# Antibody edits against a bacterial helix-turn-helix protein

The binder covers one helix and its flanking loops on a bacterial HTH cro/C1-type domain-containing protein. This surface mixes acidic, basic and aromatic side chains with exposed backbone.

Target: MGKEIRLKFGRRIRRLREKKGWTQEELAYRAGLAVRQVQYLESKNPSPAKIDTIEMIAKAFGISCSRLLDL

Starting antibody Fv: VH: EVQLLESGGGLVQPGGSLRLTCATSGFTSKNVILSWVRQAPGKGLEWVSSYLLSGSKTYYADSVKGRFTISRDNSKSTLSLHMNSLRAEDSALYFCAKFELGDRPGTFSMSWGQGTLVTVSS VL: DIQMTQSPSTLSASVGDRVTITCRASQSINIHLAWYQQKPGKAPKLLIYTASSLQSGVPSRFSGSGSGTEFTLTISSLQPDDFATYYCQHHDFASYTFGQGTKVEIK

Co-folded model of the target and the binder:
């Protein structure tokens, strides 16, 4: 349960960071996350994201949480 | 402990070229950014260029774009800065620096070499 | 281009003084600011990262604060080893911009 939404979220993150020209390391730095957290979120077996993690990523991209979750 | 050792500095005429190298002591995690930072005599610090190890991605200050090229030889654990079309304002002590992203979110460390002097003068 | 402006350029102080150095960014840099100490003929030494986090091995008399456009470095009780030049740095992942430096001199 929930794997499909996690895969969609990972692809959304990847699309948004690649649009900015960012590596996973750059996203992690700007969001205040460990690099491995970003790697797991984008992987083929993604971790669930905490609400706090979603907010940190949204702030890094300069968008609302609502816009980030528009999967 | 990883030590950074710069070499290749010297006297060169305007328009000339020079290659700086930095020995990184052979140990580098993949979450590392290697950088060149310069300091003209009596002046402040100025960032020149960076190399992101994990993605082989390069970054340049506007003042050196198109003239300087940063590169890494992973087999020799060396960072290079190839400098072309040198100008008087490029005269500086050039430091090699290593920025390492920490294991915990938002943590990192930084190490510096002692610098190699470049003088551009006719 | 983000400009980093430090003040003061030079500061005279005595051992035991509380010292405060200010760094202003021309636009918001969030918390992506570092502070360095540099002594003549030496490489810079990282003191503070992400605006307020103390680097390992740095004495607790050093502290950093601020976010957005205004940041401070404070030395609570100046020691003889602290007479040096201090730089703030916008650490934009792999691109950096340094302030012009603040020289802390013995009074």

Structures and outcomes are computed rather than measured, with each edit's effect inferred from how a model rates the interface. Numbering is sequential along each chain. Binder residues are marked VH or VL, and unmarked residues are the target's. Each variant is made from, and compared with, the baseline: the best design so far.

## 1. VL H91N

Problem: What does the smaller side chain of VL H91N do in CDR-L3?

Solution: The variant scores above the starting design and becomes the baseline. VL Asn91 keeps the histidine's packing and backbone hydrogen bond with Tyr29, though it loses a second hydrogen bond. VH Phe108 now also packs against Tyr29, so a better fit around that ring may outweigh the loss.

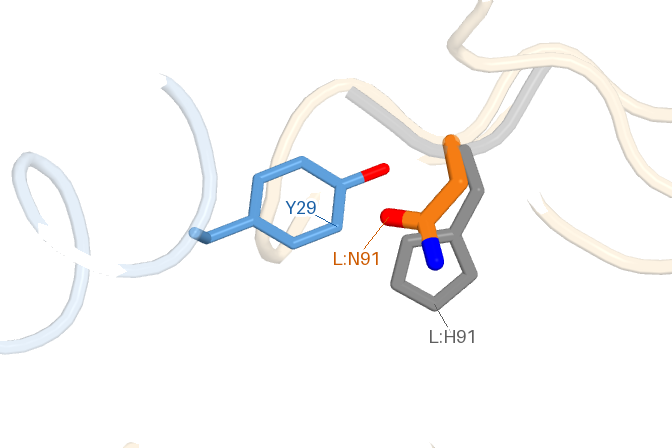
VL H91N beside Tyr29, with the old side chain gray, the new one orange and the target blue. These views use one predicted model apiece and draw its polar contacts as dashes; some don't hold up in repeat predictions, and the text doesn't count them.

## 2. VL F93K

Problem: How does VL F93K, in CDR-L3, fare?

Solution: It scores far below the baseline. VL Phe93 lies against Glu25, Glu26 and Tyr29, whereas the lysine variant cannot be placed reliably. A positive charge might seem suited to two glutamates, but the ring's broad face probably matters more.

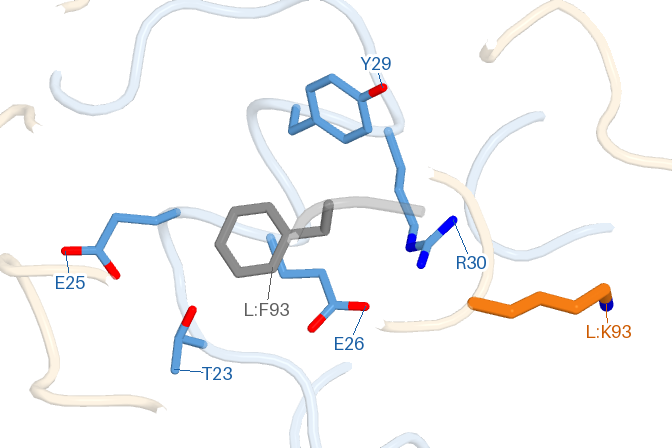
VL F93K overlaid on the earlier pose, near Glu25, Glu26 and Tyr29.

## 3. VH S54K, VL D92R

Problem: What follows from adding positive charge through VH S54K and VL D92R?

Solution: The pair is predicted to destabilize the complex greatly, leaving its arrangement uncertain. In the baseline, VH Ser54 hydrogen-bonds to Glu25 and VL Asp92 forms a salt bridge with Arg30. Arginine facing Arg30 could be repelled, and lysine could crowd the serine's site, but neither effect is isolated.

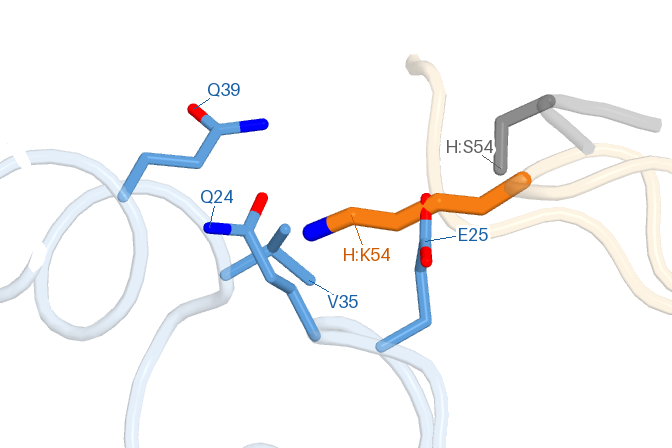
VH S54K overlaid on the earlier pose, near Gln24 and Glu25.

## 4. VH L52Y, VH L101F

Problem: What happens when VH L52Y and VH L101F replace leucines with rings?

Solution: By the model, binding becomes much less likely. VH Leu52 rests on Thr23, and VH Leu101 on Glu25 and Tyr29. Either ring might be too bulky, though the variant yields no dependable structure to show it.

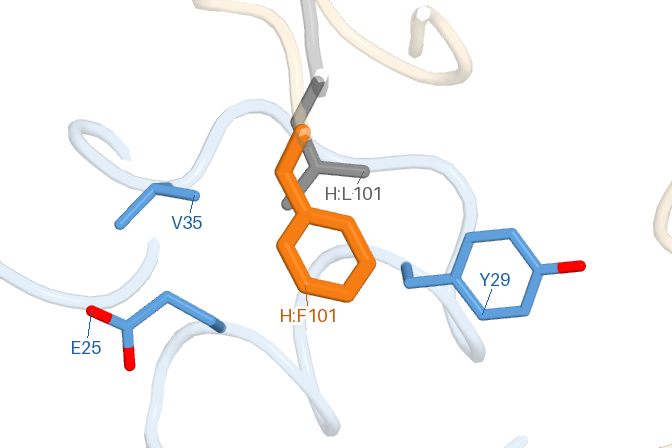
VH L101F with Glu25, Tyr29 and Val35.

## 5. VH L52G

Problem: What is the effect of VH L52G alone, in CDR-H2?

Solution: This variant falls far below the baseline, with no trustworthy binding geometry. Glycine removes the side chain that touches Thr23 and may also loosen the loop.

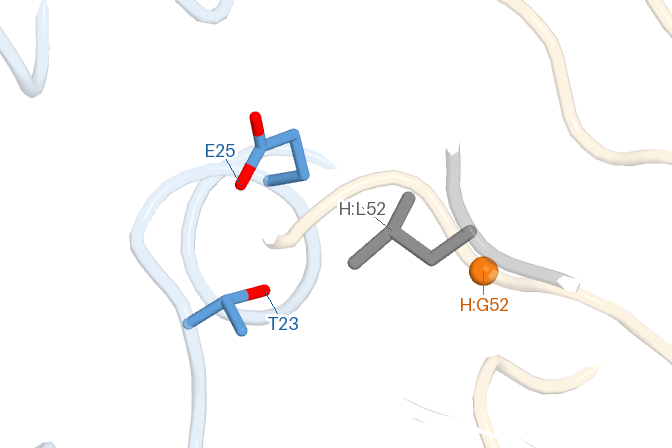
VH L52G overlaid on the earlier pose, near Thr23 and Glu25.

## 6. VH Y59N, VH L101M

Problem: How do VH Y59N and VH L101M perform together?

Solution: The model makes this variant much less likely to bind and cannot settle its position. VH Tyr59 only grazes Glu26, while VH Leu101 sits against Glu25 and Tyr29. Flexible methionine may fit less well than branched leucine, but losing the tyrosine could also be responsible.

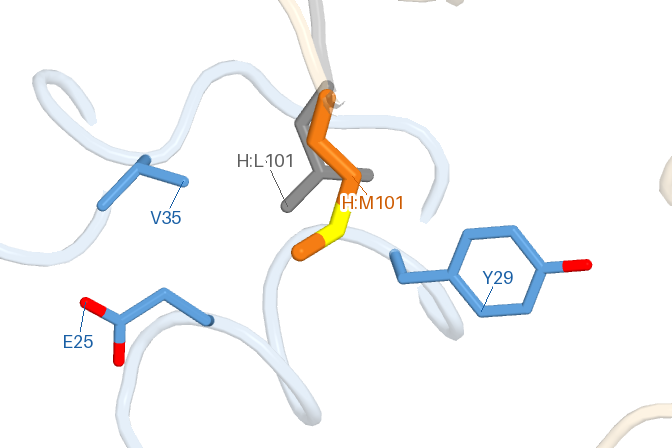
VH L101M with Glu25, Tyr29 and Val35.

## 7. VH Y59F, VH P105L

Problem: Where do VH Y59F and VH P105L leave the design?

Solution: It scores below the baseline. VH Phe59 loses the tyrosine's faint touch on Glu26. VH Leu105 meets Gly32, whereas the proline covers Leu33 and Ala34. VH Phe99 and VH Leu101 both lose their packing on Tyr29, suggesting that CDR-H3 shifts, perhaps for want of proline's rigidity.

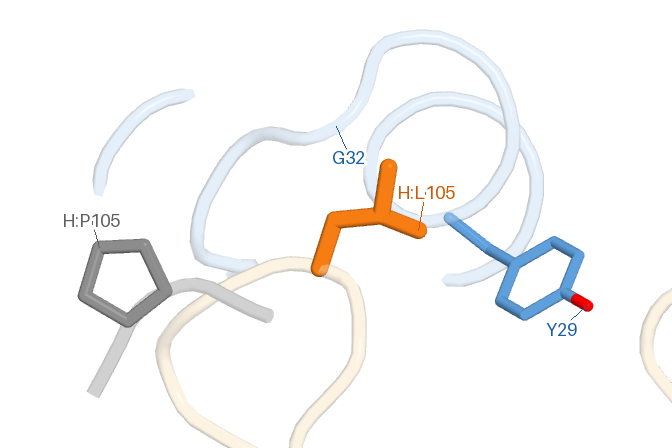
VH P105L near Tyr29 and Gly32, with the old binder overlaid on the new pose.

## 8. VH P105R, VL F93L

Problem: What comes of editing both CDR3 loops with VH P105R and VL F93L?

Solution: Strong destabilization is predicted, and no clear pose emerges. The edits remove the proline from Leu33 and Ala34 and the aromatic ring from Glu25, Glu26 and Tyr29. Either loss could explain the result.

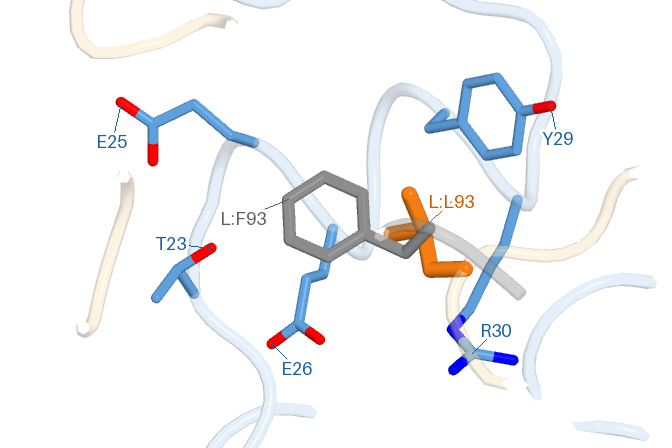
VL F93L with Glu25, Glu26 and Tyr29.

## 9. VL F93P

Problem: How does the design respond to VL F93P?

Solution: It scores far below the baseline, and its placement is unresolved. Proline probably cannot span Glu25, Glu26 and Tyr29 as phenylalanine does, and it may distort the CDR-L3 backbone.

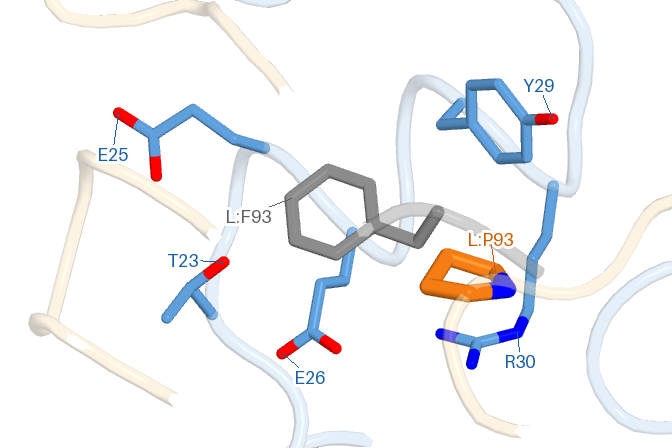
VL F93P with Glu25, Glu26 and Tyr29.

## 10. VL F93W, VL A94G

Problem: What do the neighboring edits VL F93W and VL A94G do?

Solution: They are predicted to stabilize the complex greatly, and both enter the baseline. VL Trp93 covers Glu25, Glu26 and Tyr29 with a larger ring. VL residue 94 makes no lasting target contact before or after, though glycine may help the loop accommodate tryptophan. Their contributions are not separated.

Elsewhere, VH Lys30 and VH Ser54 gain packing on Glu25, and the serine hydrogen-bonds to Thr23. Packing is lost between VH Asn31 and Val35, VH Leu52 and Thr23, and VH Phe108 and Tyr29.

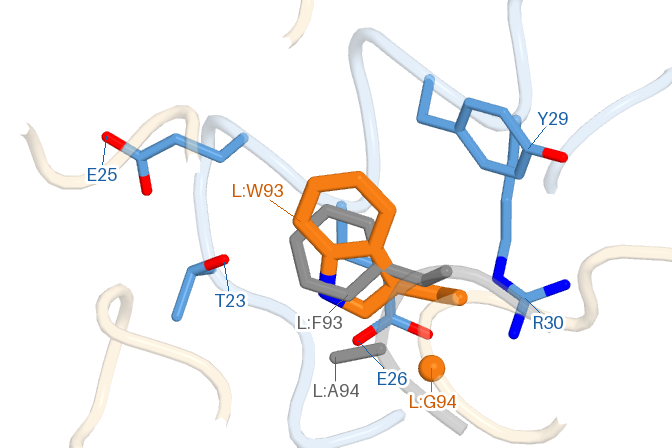
VL F93W and VL A94G with Glu25, Glu26 and Tyr29.

## 11. VH N31I

Problem: How does the hydrophobic edit VH N31I fare in CDR-H1?

Solution: Binding is less likely, by the model. VH Asn31 brushes Glu25 and Val35, but isoleucine holds no steady contact. VH Lys30 also leaves Glu25, while VH Phe108 returns to Tyr29. A small polar residue may suit this edge better.

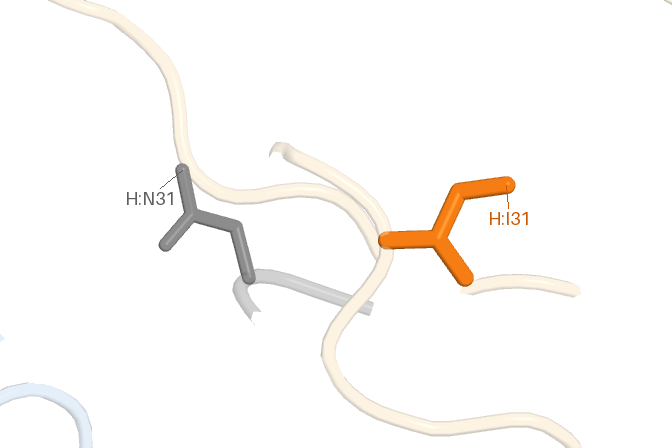
VH N31I with the old binder overlaid on the new pose and no target residue close enough to draw.

## 12. VH G106E, VL D92N

Problem: What results from pairing VH G106E with VL D92N?

Solution: The variant lands far below the baseline, without a credible pose. VH Gly106 forms a backbone-to-backbone hydrogen bond with Gly32, which glutamate might disturb. Neutral VL Asn92 cannot keep the salt bridge to Arg30. Both variants that remove this aspartate fare badly, but each carries a second edit.

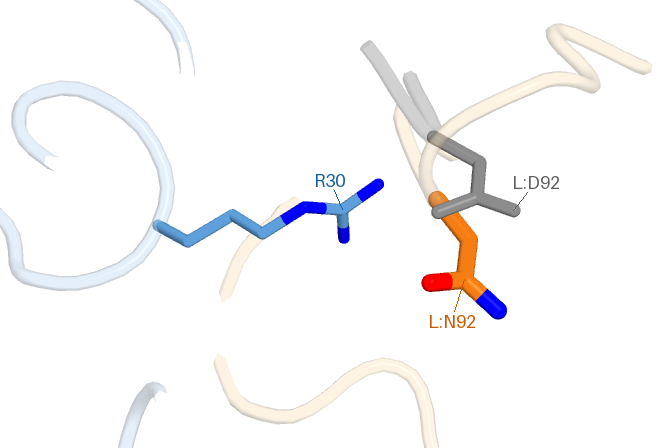
VL D92N overlaid on the earlier pose, near Arg30.

## 13. VH D103N, VH R104L

Problem: What does removing two CDR-H3 charges with VH D103N and VH R104L do?

Solution: The variant scores about level with the baseline and is not carried forward. Both positions only skim Ala34, before and after, so this pair of charges seems to contribute little overall.

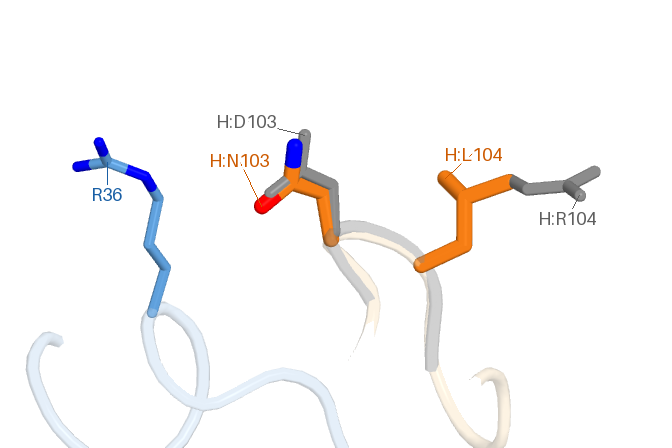
VH D103N and VH R104L with Arg36.

## 14. VH P105I

Problem: What is the effect of VH P105I by itself?

Solution: It is predicted to destabilize the complex. Isoleucine contacts Gln37 instead of Leu33 and Ala34. Like leucine earlier, it misses the proline's site, suggesting that shape matters here beyond hydrophobicity.

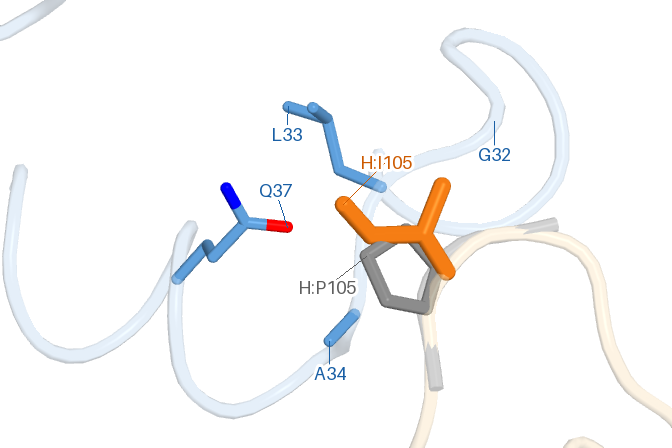
VH P105I with Gly32, Leu33, Ala34 and Gln37.

## 15. VH G55S, VH G106R

Problem: What happens when VH G55S and VH G106R replace two glycines?

Solution: The variant is more likely to bind, by the model, and becomes the baseline. VH Ser55 touches Thr23 as lightly as glycine does. VH Arg106 trades the backbone hydrogen bond with Gly32 for packing against it, and VH Ser54 loses its hydrogen bonds to Thr23 and Glu25. The new packing may help, but these contacts do not clearly explain the gain.

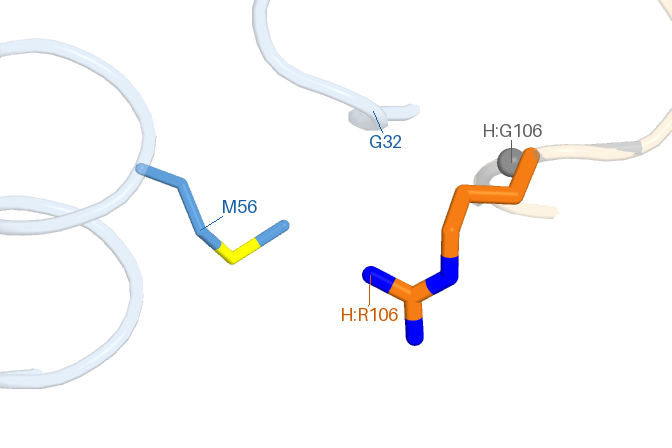
VH G106R with Gly32 and Met56.

## 16. VH R106G, VL W93F

Problem: How do the reversions VH R106G and VL W93F compare with the baseline?

Solution: Together they score far below it and are discarded. VH Gly106 hardly reaches Gly32, and VH Ser54 no longer packs on Thr23, although VL Asp92 gains a backbone hydrogen bond to Arg30. VL Phe93 meets the same three residues as tryptophan, presumably over less area. Larger side chains appear useful at one or both sites.

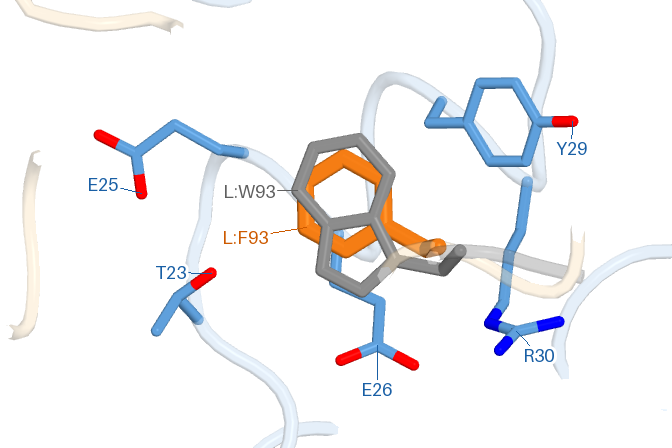
VL W93F with Glu25, Glu26 and Tyr29.

## What this target wants

The best design is variant 15, carrying VH G55S and G106R with VL H91N, F93W and A94G. It scores far above the start, and its interface is predicted with confidence.

Final sequence: VH: EVQLLESGGGLVQPGGSLRLTCATSGFTSKNVILSWVRQAPGKGLEWVSSYLLSSSKTYYADSVKGRFTISRDNSKSTLSLHMNSLRAEDSALYFCAKFELGDRPRTFSMSWGQGTLVTVSS VL: DIQMTQSPSTLSASVGDRVTITCRASQSINIHLAWYQQKPGKAPKLLIYTASSLQSGVPSRFSGSGSGTEFTLTISSLQPDDFATYYCQHNDWGSYTFGQGTKVEIK

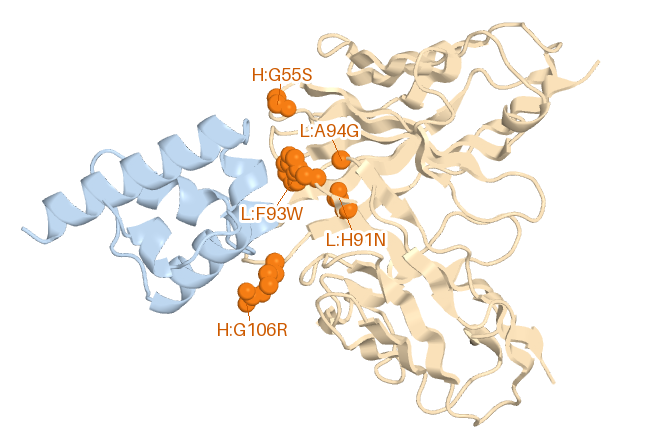
The final complex, with the target pale blue, the binder pale orange and side chains that differ from the start as orange spheres.

The predictions favor surrounding Tyr29 with VH Phe99, VH Leu101, VL His32, a compact VL Asn91 and a large aromatic at VL 93. Tryptophan there, paired with VL Gly94, does best and also covers Glu25 and Glu26. Beside this cluster, they favor an acidic VL Asp92 facing Arg30.

On one flank, the modelled interface uses a small VH Ser54 against Thr23 and Glu25, while VH Lys57 hydrogen-bonds to the Gly21 backbone. On the other, it favors rigid VH Pro105 over Leu33 and Ala34, with VH Arg106, introduced alongside VH Ser55, against Gly32.

Single edits argue against lysine or proline at VL 93, glycine at VH 52, and isoleucine at VH 31 or VH 105. Paired edits suggest, less firmly, keeping VH Leu101 and the charge of VL Asp92, while VH 103 and VH 104 appear more tolerant.